# A nanobody against a Kribbella AAA domain-containing protein

## The starting design

The starting nanobody sat against a helix near the end of its target, an AAA domain-containing protein from Kribbella, with CDR2 on one side and CDR3 reaching into a neighbouring hydrophobic patch.

Target: MTDGPLLIVLTGLPYCGKTTLARALEQEGATVVELDHINRERGFRIEDGVPMAEWPETIRQAEVRIAQSGAEVVVLSWVNPSERDRQRWRDFASARGMRHLVVYLAADQELLDARRSAAVAAPDRHMLSDKVLQRVQRRFQPPTDALVLDATWSTRKQAELVTAAL

Starting nanobody: QVQLQESGGGLVQAGGSLRLSCAASGTTSNIYTMGWYRQAPGKERELVASITSDGITKYADSVKGRFTISRDNAKNTVYLQMNSLKPEDTAVYYCAVSSRLLVYRARDYDYWGQGTQVTVSS

Co-folded model of the target and the binder:
Amino acid sequence: MTDGPLLIVLTGLPYCGKTTLARALEQEGATVVELDHINRERGFRIEDGVPMAEWPETIRQAEVRIAQSGAEVVVLSWVNPSERDRQRWRDFASARGMRHLVVYLAADQELLDARRSAAVAAPDRHMLSDKVLQRVQRRFQPPTDALVLDATWSTRKQAELVTAAL
Amino acid sequence: QVQLQESGGGLVQAGGSLRLSCAASGTTSNIYTMGWYRQAPGKERELVASITSDGITKYADSVKGRFTISRDNAKNTVYLQMNSLKPEDTAVYYCAVSSRLLVYRARDYDYWGQGTQVTVSS
């Protein structure tokens, strides 16, 4: 049936606009699970990077939150840098009878730099160090089996394309 | 409040065509998605087609290639051109509109018309 709960899996580089899209959907009733938030609750400083050995537990906690949410729509927000990471979420959703869609917010470097600079002007966000950002950018594997959205598009247009893929 | 008025339904022979129209009036500035649903006796209401203000469309698999949705943003009117009609297309067709960002289920539509009957005879 097409009426089961929906998992939207966001992927993309830092500053590509994942949080903006997630917040817009949250305002209309979606539940957002953000791995950076879980890491902060676990005591990590996101700006300094989270050790690789810690990610399995953060992912497990995200899975628990999704499974326990009871929400009709859940947005999972993380870089989701590899196909293995993205496939893990597809497998997780399928095992629970959830519909799922992987959504890639594609941004060129000029856009990412501009958005990072704007984030410094709004200091209520934690800023990744240059070292962490460069490492994430080097490790990111652009997806080949996701809905690709242009990060320069309005949130409205992005959501409309998500709708069309469902 | 938004009011929706459907027109264009009727009886047609299999293989024929009909064009449905739906005009929205009232507080229409926030209408982003317009769509057509249909309901046959004893069945659940199902999406036929939807279109956003930017012209992004979605179709049910059963109507792809035969039906075309379009809209006139200046008139707040959505159209459904139905070609190569089959007896299976017999249903009440409902116009619906939404101001939501994510619109993929019937419950995501805020306003509904009264419906117009389409009957396709064999």

All structures and shifts in binding were computed, and none was checked by experiment. Numbering runs sequentially along each chain, without an antibody scheme.

The binder's Tyr32, in CDR1, leaned on target Arg156, while Thr52 and Ile56 in CDR2 met target Glu160. In CDR3, Leu101, Leu102 and Tyr104 supplied hydrophobic contacts, and Arg105 and Arg107 formed salt bridges with target Glu72. Each variant was built on, and compared with, the best design so far, the baseline.

## Tyr32 to Trp, Thr52 to Asp and Leu102 to Asp

Predicted affinity fell sharply, and the variant could not be placed reliably. Trp32 added bulk beside target Arg156, Asp52 put an acid where threonine had hydrogen-bonded to target Glu160, and Asp102 brought charge to a nonpolar contact with target Val162. Any of these could have hurt.

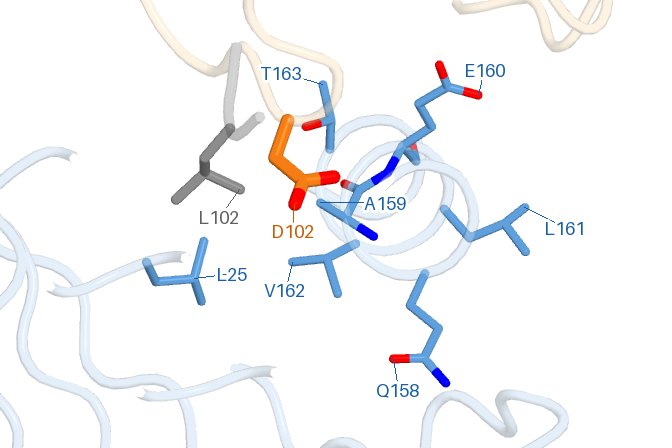
Leu102 to Asp, laid onto the earlier pose near target Leu25, Val162 and Thr163, with the old side chain gray, the new one orange and target residues blue. Dashes in these pictures mark polar contacts in a single prediction; a bond that most other predictions lack is treated as absent in the text.

## Ser53 to Pro, Val103 to Tyr and Arg107 to Glu

This variant came out far behind in the prediction, with no dependable pose. Glu107 turned a salt bridge with target Glu72 into a likely repulsion. Proline may have strained CDR2, and tyrosine may have disturbed the backbone hydrogen bond from position 103 to target Thr163.

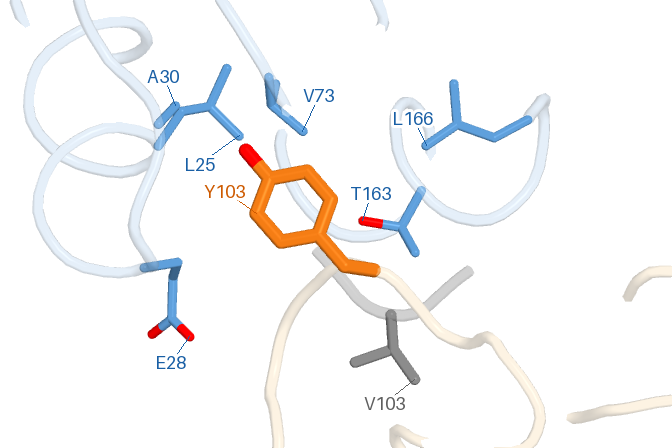
Val103 to Tyr, with target Val73, Thr163 and Leu166.

## Tyr104 to His

Predicted affinity fell. Histidine kept tyrosine's contacts with target Leu6 and Leu166 and added target Val73, but the binder's Arg100 lost its backbone hydrogen bond to target Arg156. A smaller, more polar ring perhaps suited this greasy patch less well.

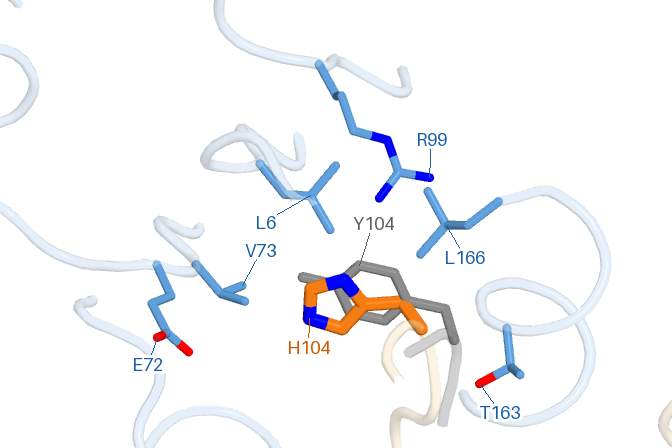
Tyr104 to His, with target Leu6, Val73 and Leu166.

## Ser53 to Lys and Arg107 to His

The pair came out ahead in the prediction and became the baseline. Ser53 had only grazed target Glu160, and lysine found no lasting partner. His107 gave up the salt bridge and merely brushed target Glu72. These contacts did not explain the gain.

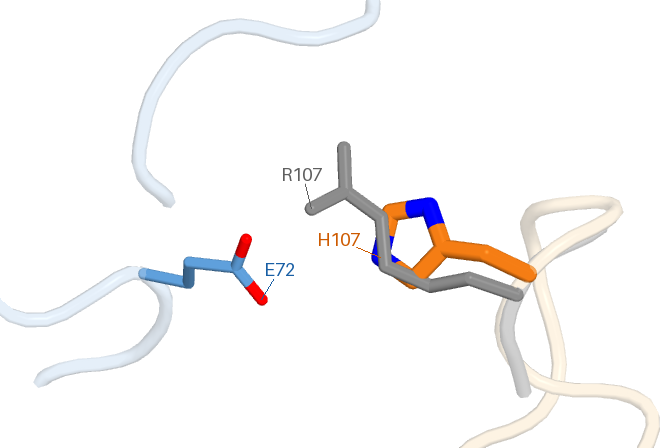
Arg107 to His, with target Glu72.

## Tyr32 to Trp and Leu101 to Asp

Here predicted affinity dropped steeply, and the binding mode became uncertain. Tryptophan removed the hydroxyl of Tyr32, which in this baseline hydrogen-bonded to target Glu160. Leu101 had nestled among target Ala24, Leu25, Glu28, Arg156 and Ala159, a largely nonpolar cradle that probably disfavored an acid.

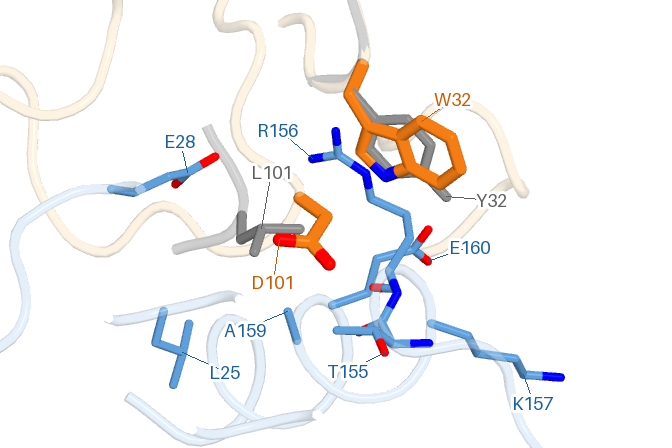
Leu101 to Asp and Tyr32 to Trp, laid onto the earlier pose near target Leu25, Glu28, Arg156 and Glu160.

## Arg100 to Lys and Val103 to Arg

The prediction put this variant far behind and left its placement unresolved. Arg100 had touched target Glu28 and bonded through its backbone to target Arg156. Lysine preserved that charge, whereas Arg103 put a long, charged side chain at the backbone link to target Thr163, arguably the greater disturbance.

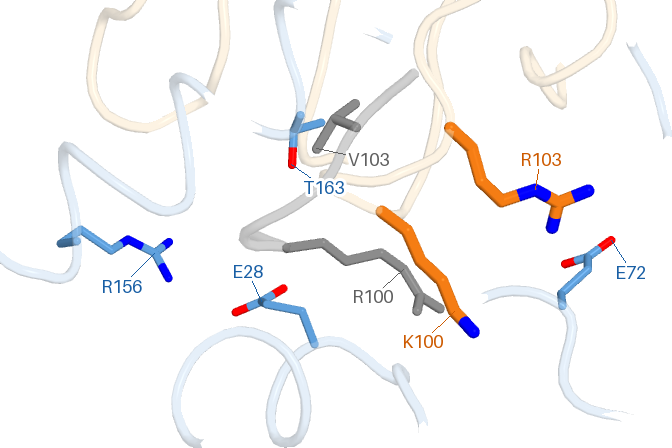
Val103 to Arg and Arg100 to Lys, with target Glu28, Glu72, Arg156 and Thr163.

## His107 to Tyr

This single swap sent predicted affinity far down, leaving no credible pose. Histidine had made only glancing contact with target Glu72, so lost contacts hardly accounted for it. The larger ring may have altered how CDR3 folded.

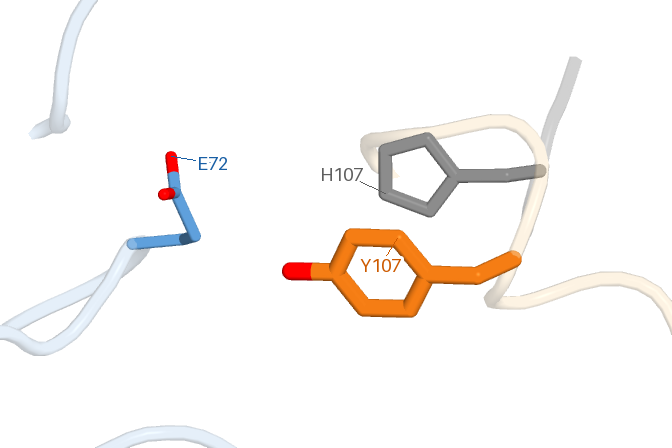
His107 to Tyr, with target Glu72.

## Leu102 to Phe and Tyr104 to Lys

Together these fell far behind in the prediction, and no trustworthy complex emerged. Leu102 had fitted against target Val73 and Val162, where a rigid ring may have been too bulky. Lys104 offered charge where target Leu6 and Leu166 had met an aromatic face.

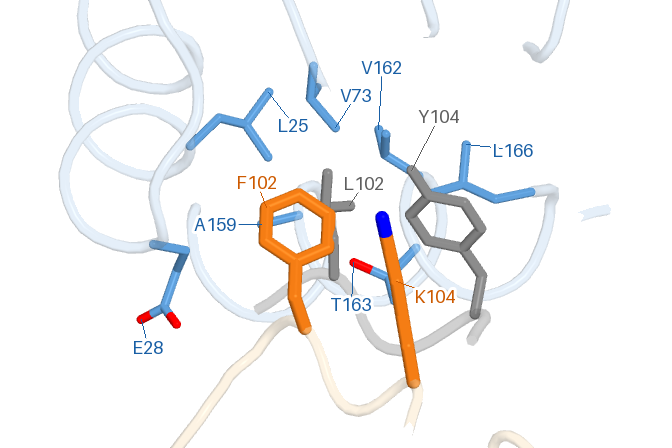
Leu102 to Phe and Tyr104 to Lys, with target Val73, Val162 and Leu166.

## Asp54 to Tyr, Leu101 to Glu and Leu102 to Met

A large fall in predicted affinity followed, with the pose in doubt. Tyr54 removed an acid lying close to target Glu160, which might have helped. But Glu101 brought another toward target Glu28, and Met102 reshaped the contact with target Val73 and Val162.

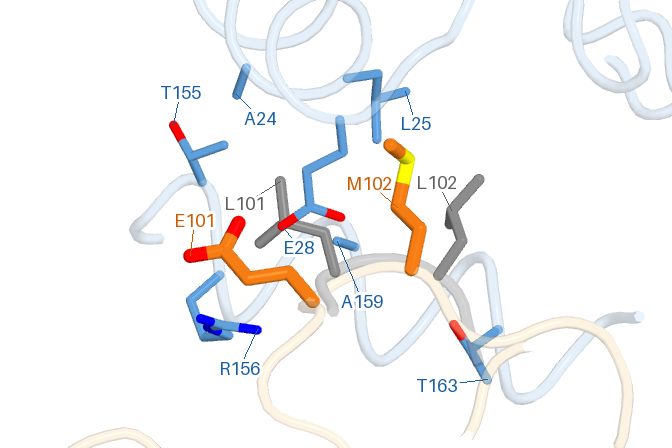
Leu101 to Glu and Leu102 to Met, laid onto the earlier pose near target Ala24, Leu25, Glu28 and Ala159.

## Tyr32 to Phe and Ser99 to Asp

This variant trailed far behind in the prediction and found no settled position. Phenylalanine could not hydrogen-bond to target Glu160. Aspartate might have paired with target Arg156, but the binder's Ser99 had held that residue through its backbone, an arrangement the new charge may have upset.

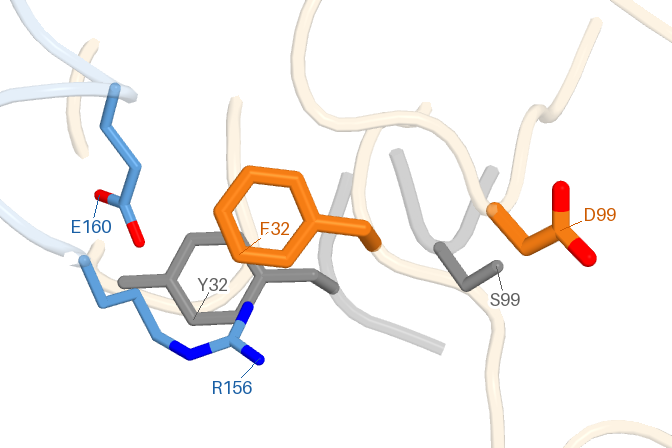
Tyr32 to Phe and Ser99 to Asp, with target Arg156 and Glu160.

## Lys58 to Ser and Leu102 to Phe

Predicted affinity fell heavily, and the docking was unreliable. Lys58, just past the tip of CDR2, had only skimmed target Thr163, Ala164 and Leu166. Suspicion therefore fell on Phe102 crowding target Val73 and Val162, although that swap was never tested alone.

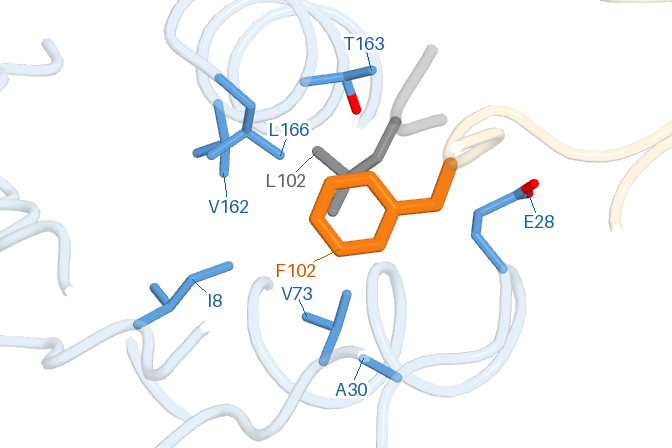
Leu102 to Phe, with target Ile8, Val73, Val162 and Leu166.

## Thr52 to Val, Asp54 to Leu and Leu101 to Ile

These swaps came out far behind in the prediction, without a convincing pose. Val52 and Leu54 left target Glu160 facing nonpolar groups and removed threonine's hydrogen bond. Isoleucine branches closer to the backbone than leucine and may have fitted poorly beside target Leu25.

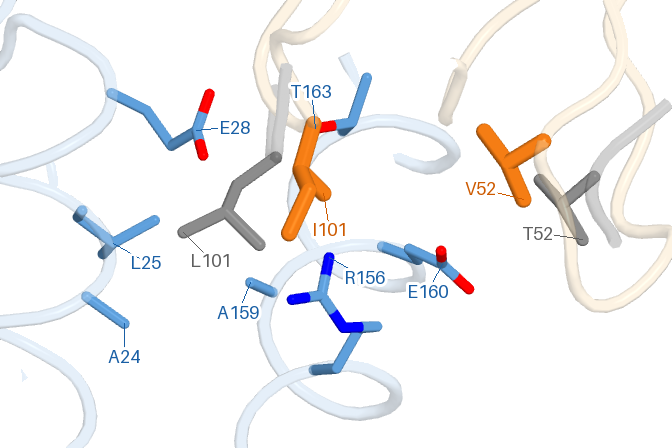
Leu101 to Ile and Thr52 to Val, with target Leu25, Glu28, Ala159 and Glu160.

## Leu101 to Asp

Alone, this swap cut predicted affinity drastically and left the complex ill defined. Leucine had filled the space between two target helices while its backbone bonded to target Glu28 and Thr163. Burying a short acid there was probably costly, and could by itself have explained the earlier result with Trp32.

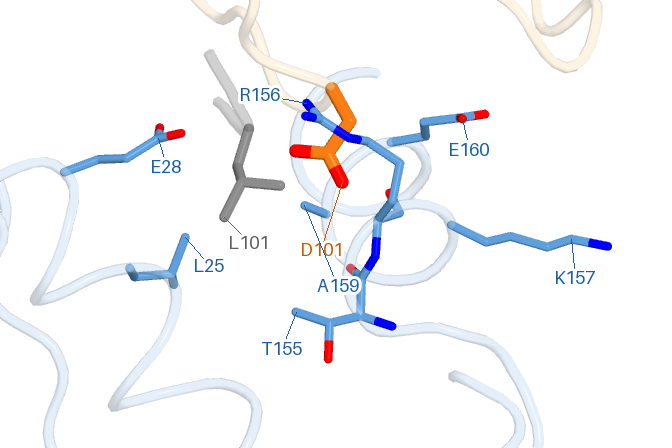
Leu101 to Asp, laid onto the earlier pose near target Leu25, Glu28, Arg156 and Ala159.

## Tyr32 to Asn

Predicted affinity rose, and this variant became the baseline. Asparagine still touched target Arg156 but surrendered tyrosine's contact and hydrogen bond with target Glu160, so that bond was evidently dispensable. Meanwhile the binder's Asp54 gained a salt bridge with target Arg156. The smaller side chain may have made room for that pairing.

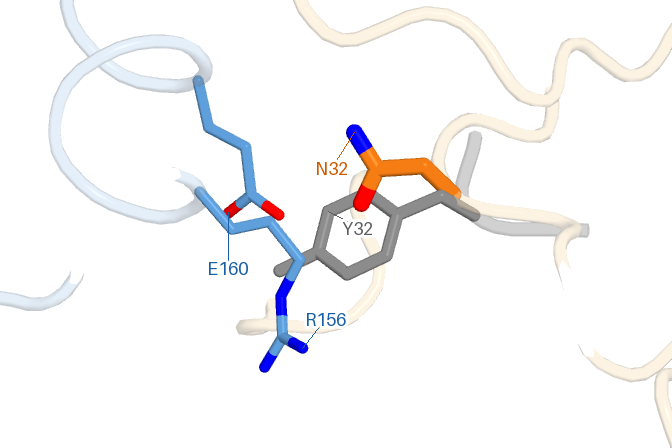
Tyr32 to Asn, with target Arg156 and Glu160.

## Ile56 to Phe, Arg100 to Lys and Arg105 to Asn

The trio came out far ahead in the prediction and was carried forward. Where Ile56 had reached only target Leu161, phenylalanine also lay against target Trp153, Lys157 and Glu160. Lys100 rested more fully on target Glu28, and Asn105 replaced a salt bridge to target Glu72 with a hydrogen bond.

Elsewhere, the binder's Asp54 and Lys58 gained contacts, while Leu101 lost touch with target Ala159. The broad aromatic contact was an appealing explanation, but no swap was isolated.

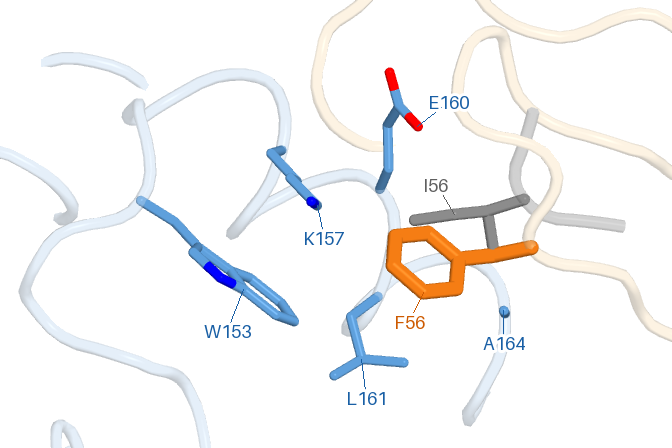
Ile56 to Phe, with target Trp153, Lys157, Glu160 and Leu161.

## Thr52 to Leu and Tyr104 to Phe

Predicted affinity plunged, and no pose could be trusted. Each swap removed a hydroxyl. Thr52 had bonded to target Glu160, and Tyr104, in this baseline, to the backbone of target Gly4. Either loss may have mattered.

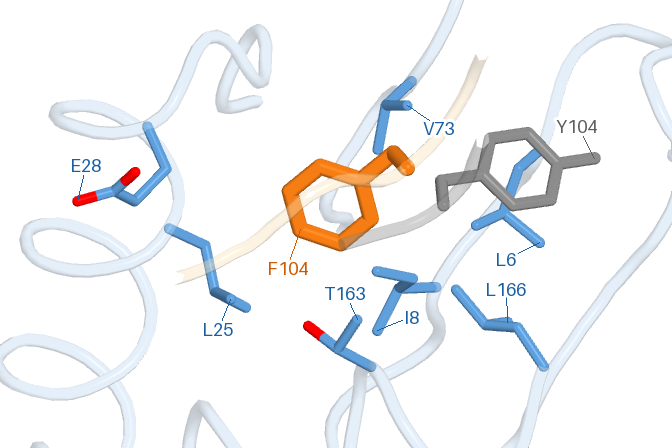
Tyr104 to Phe, with target Leu6, Val73 and Leu166.

## The overall best design

The best design kept Asn32, Lys53, Phe56, Lys100, Asn105 and His107. It came out far ahead of the start in the prediction, with a confidently modelled interface.

Final nanobody: QVQLQESGGGLVQAGGSLRLSCAASGTTSNINTMGWYRQAPGKERELVASITKDGFTKYADSVKGRFTISRDNAKNTVYLQMNSLKPEDTAVYYCAVSSKLLVYNAHDYDYWGQGTQVTVSS

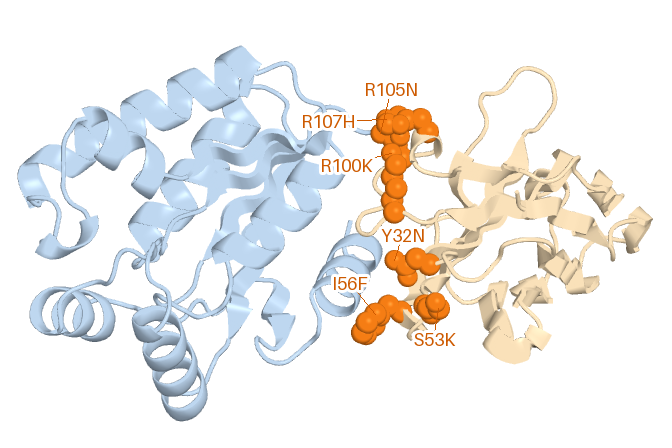
The whole final complex, with the target pale blue, the binder pale orange and side chains that differ from the start as orange spheres.

## What this target wanted

The predictions favored a hydrophobic CDR3 core: Leu101 beside target Ala24 and Glu28, Leu102 against target Val73 and Val162, and Tyr104 over target Leu6 and Leu166, with Val103 bonding through its backbone to target Thr163.

Along the target helix, they favored the binder's Thr52 hydroxyl at target Glu160, a small polar residue at binder position 32, and Asp54 paired with target Arg156. The best design also laid Phe56 against target Trp153 and Leu161, and met target Glu72 with hydrogen bonds from Asn105 and His107 instead of salt bridges.

The clearest things to avoid in the binder, each tested alone, were Asp101, Tyr107 and, less severely, His104. Charge or extra bulk at 102 and 103, and loss of the hydroxyl at 52, also accompanied large predicted losses, though only alongside other swaps.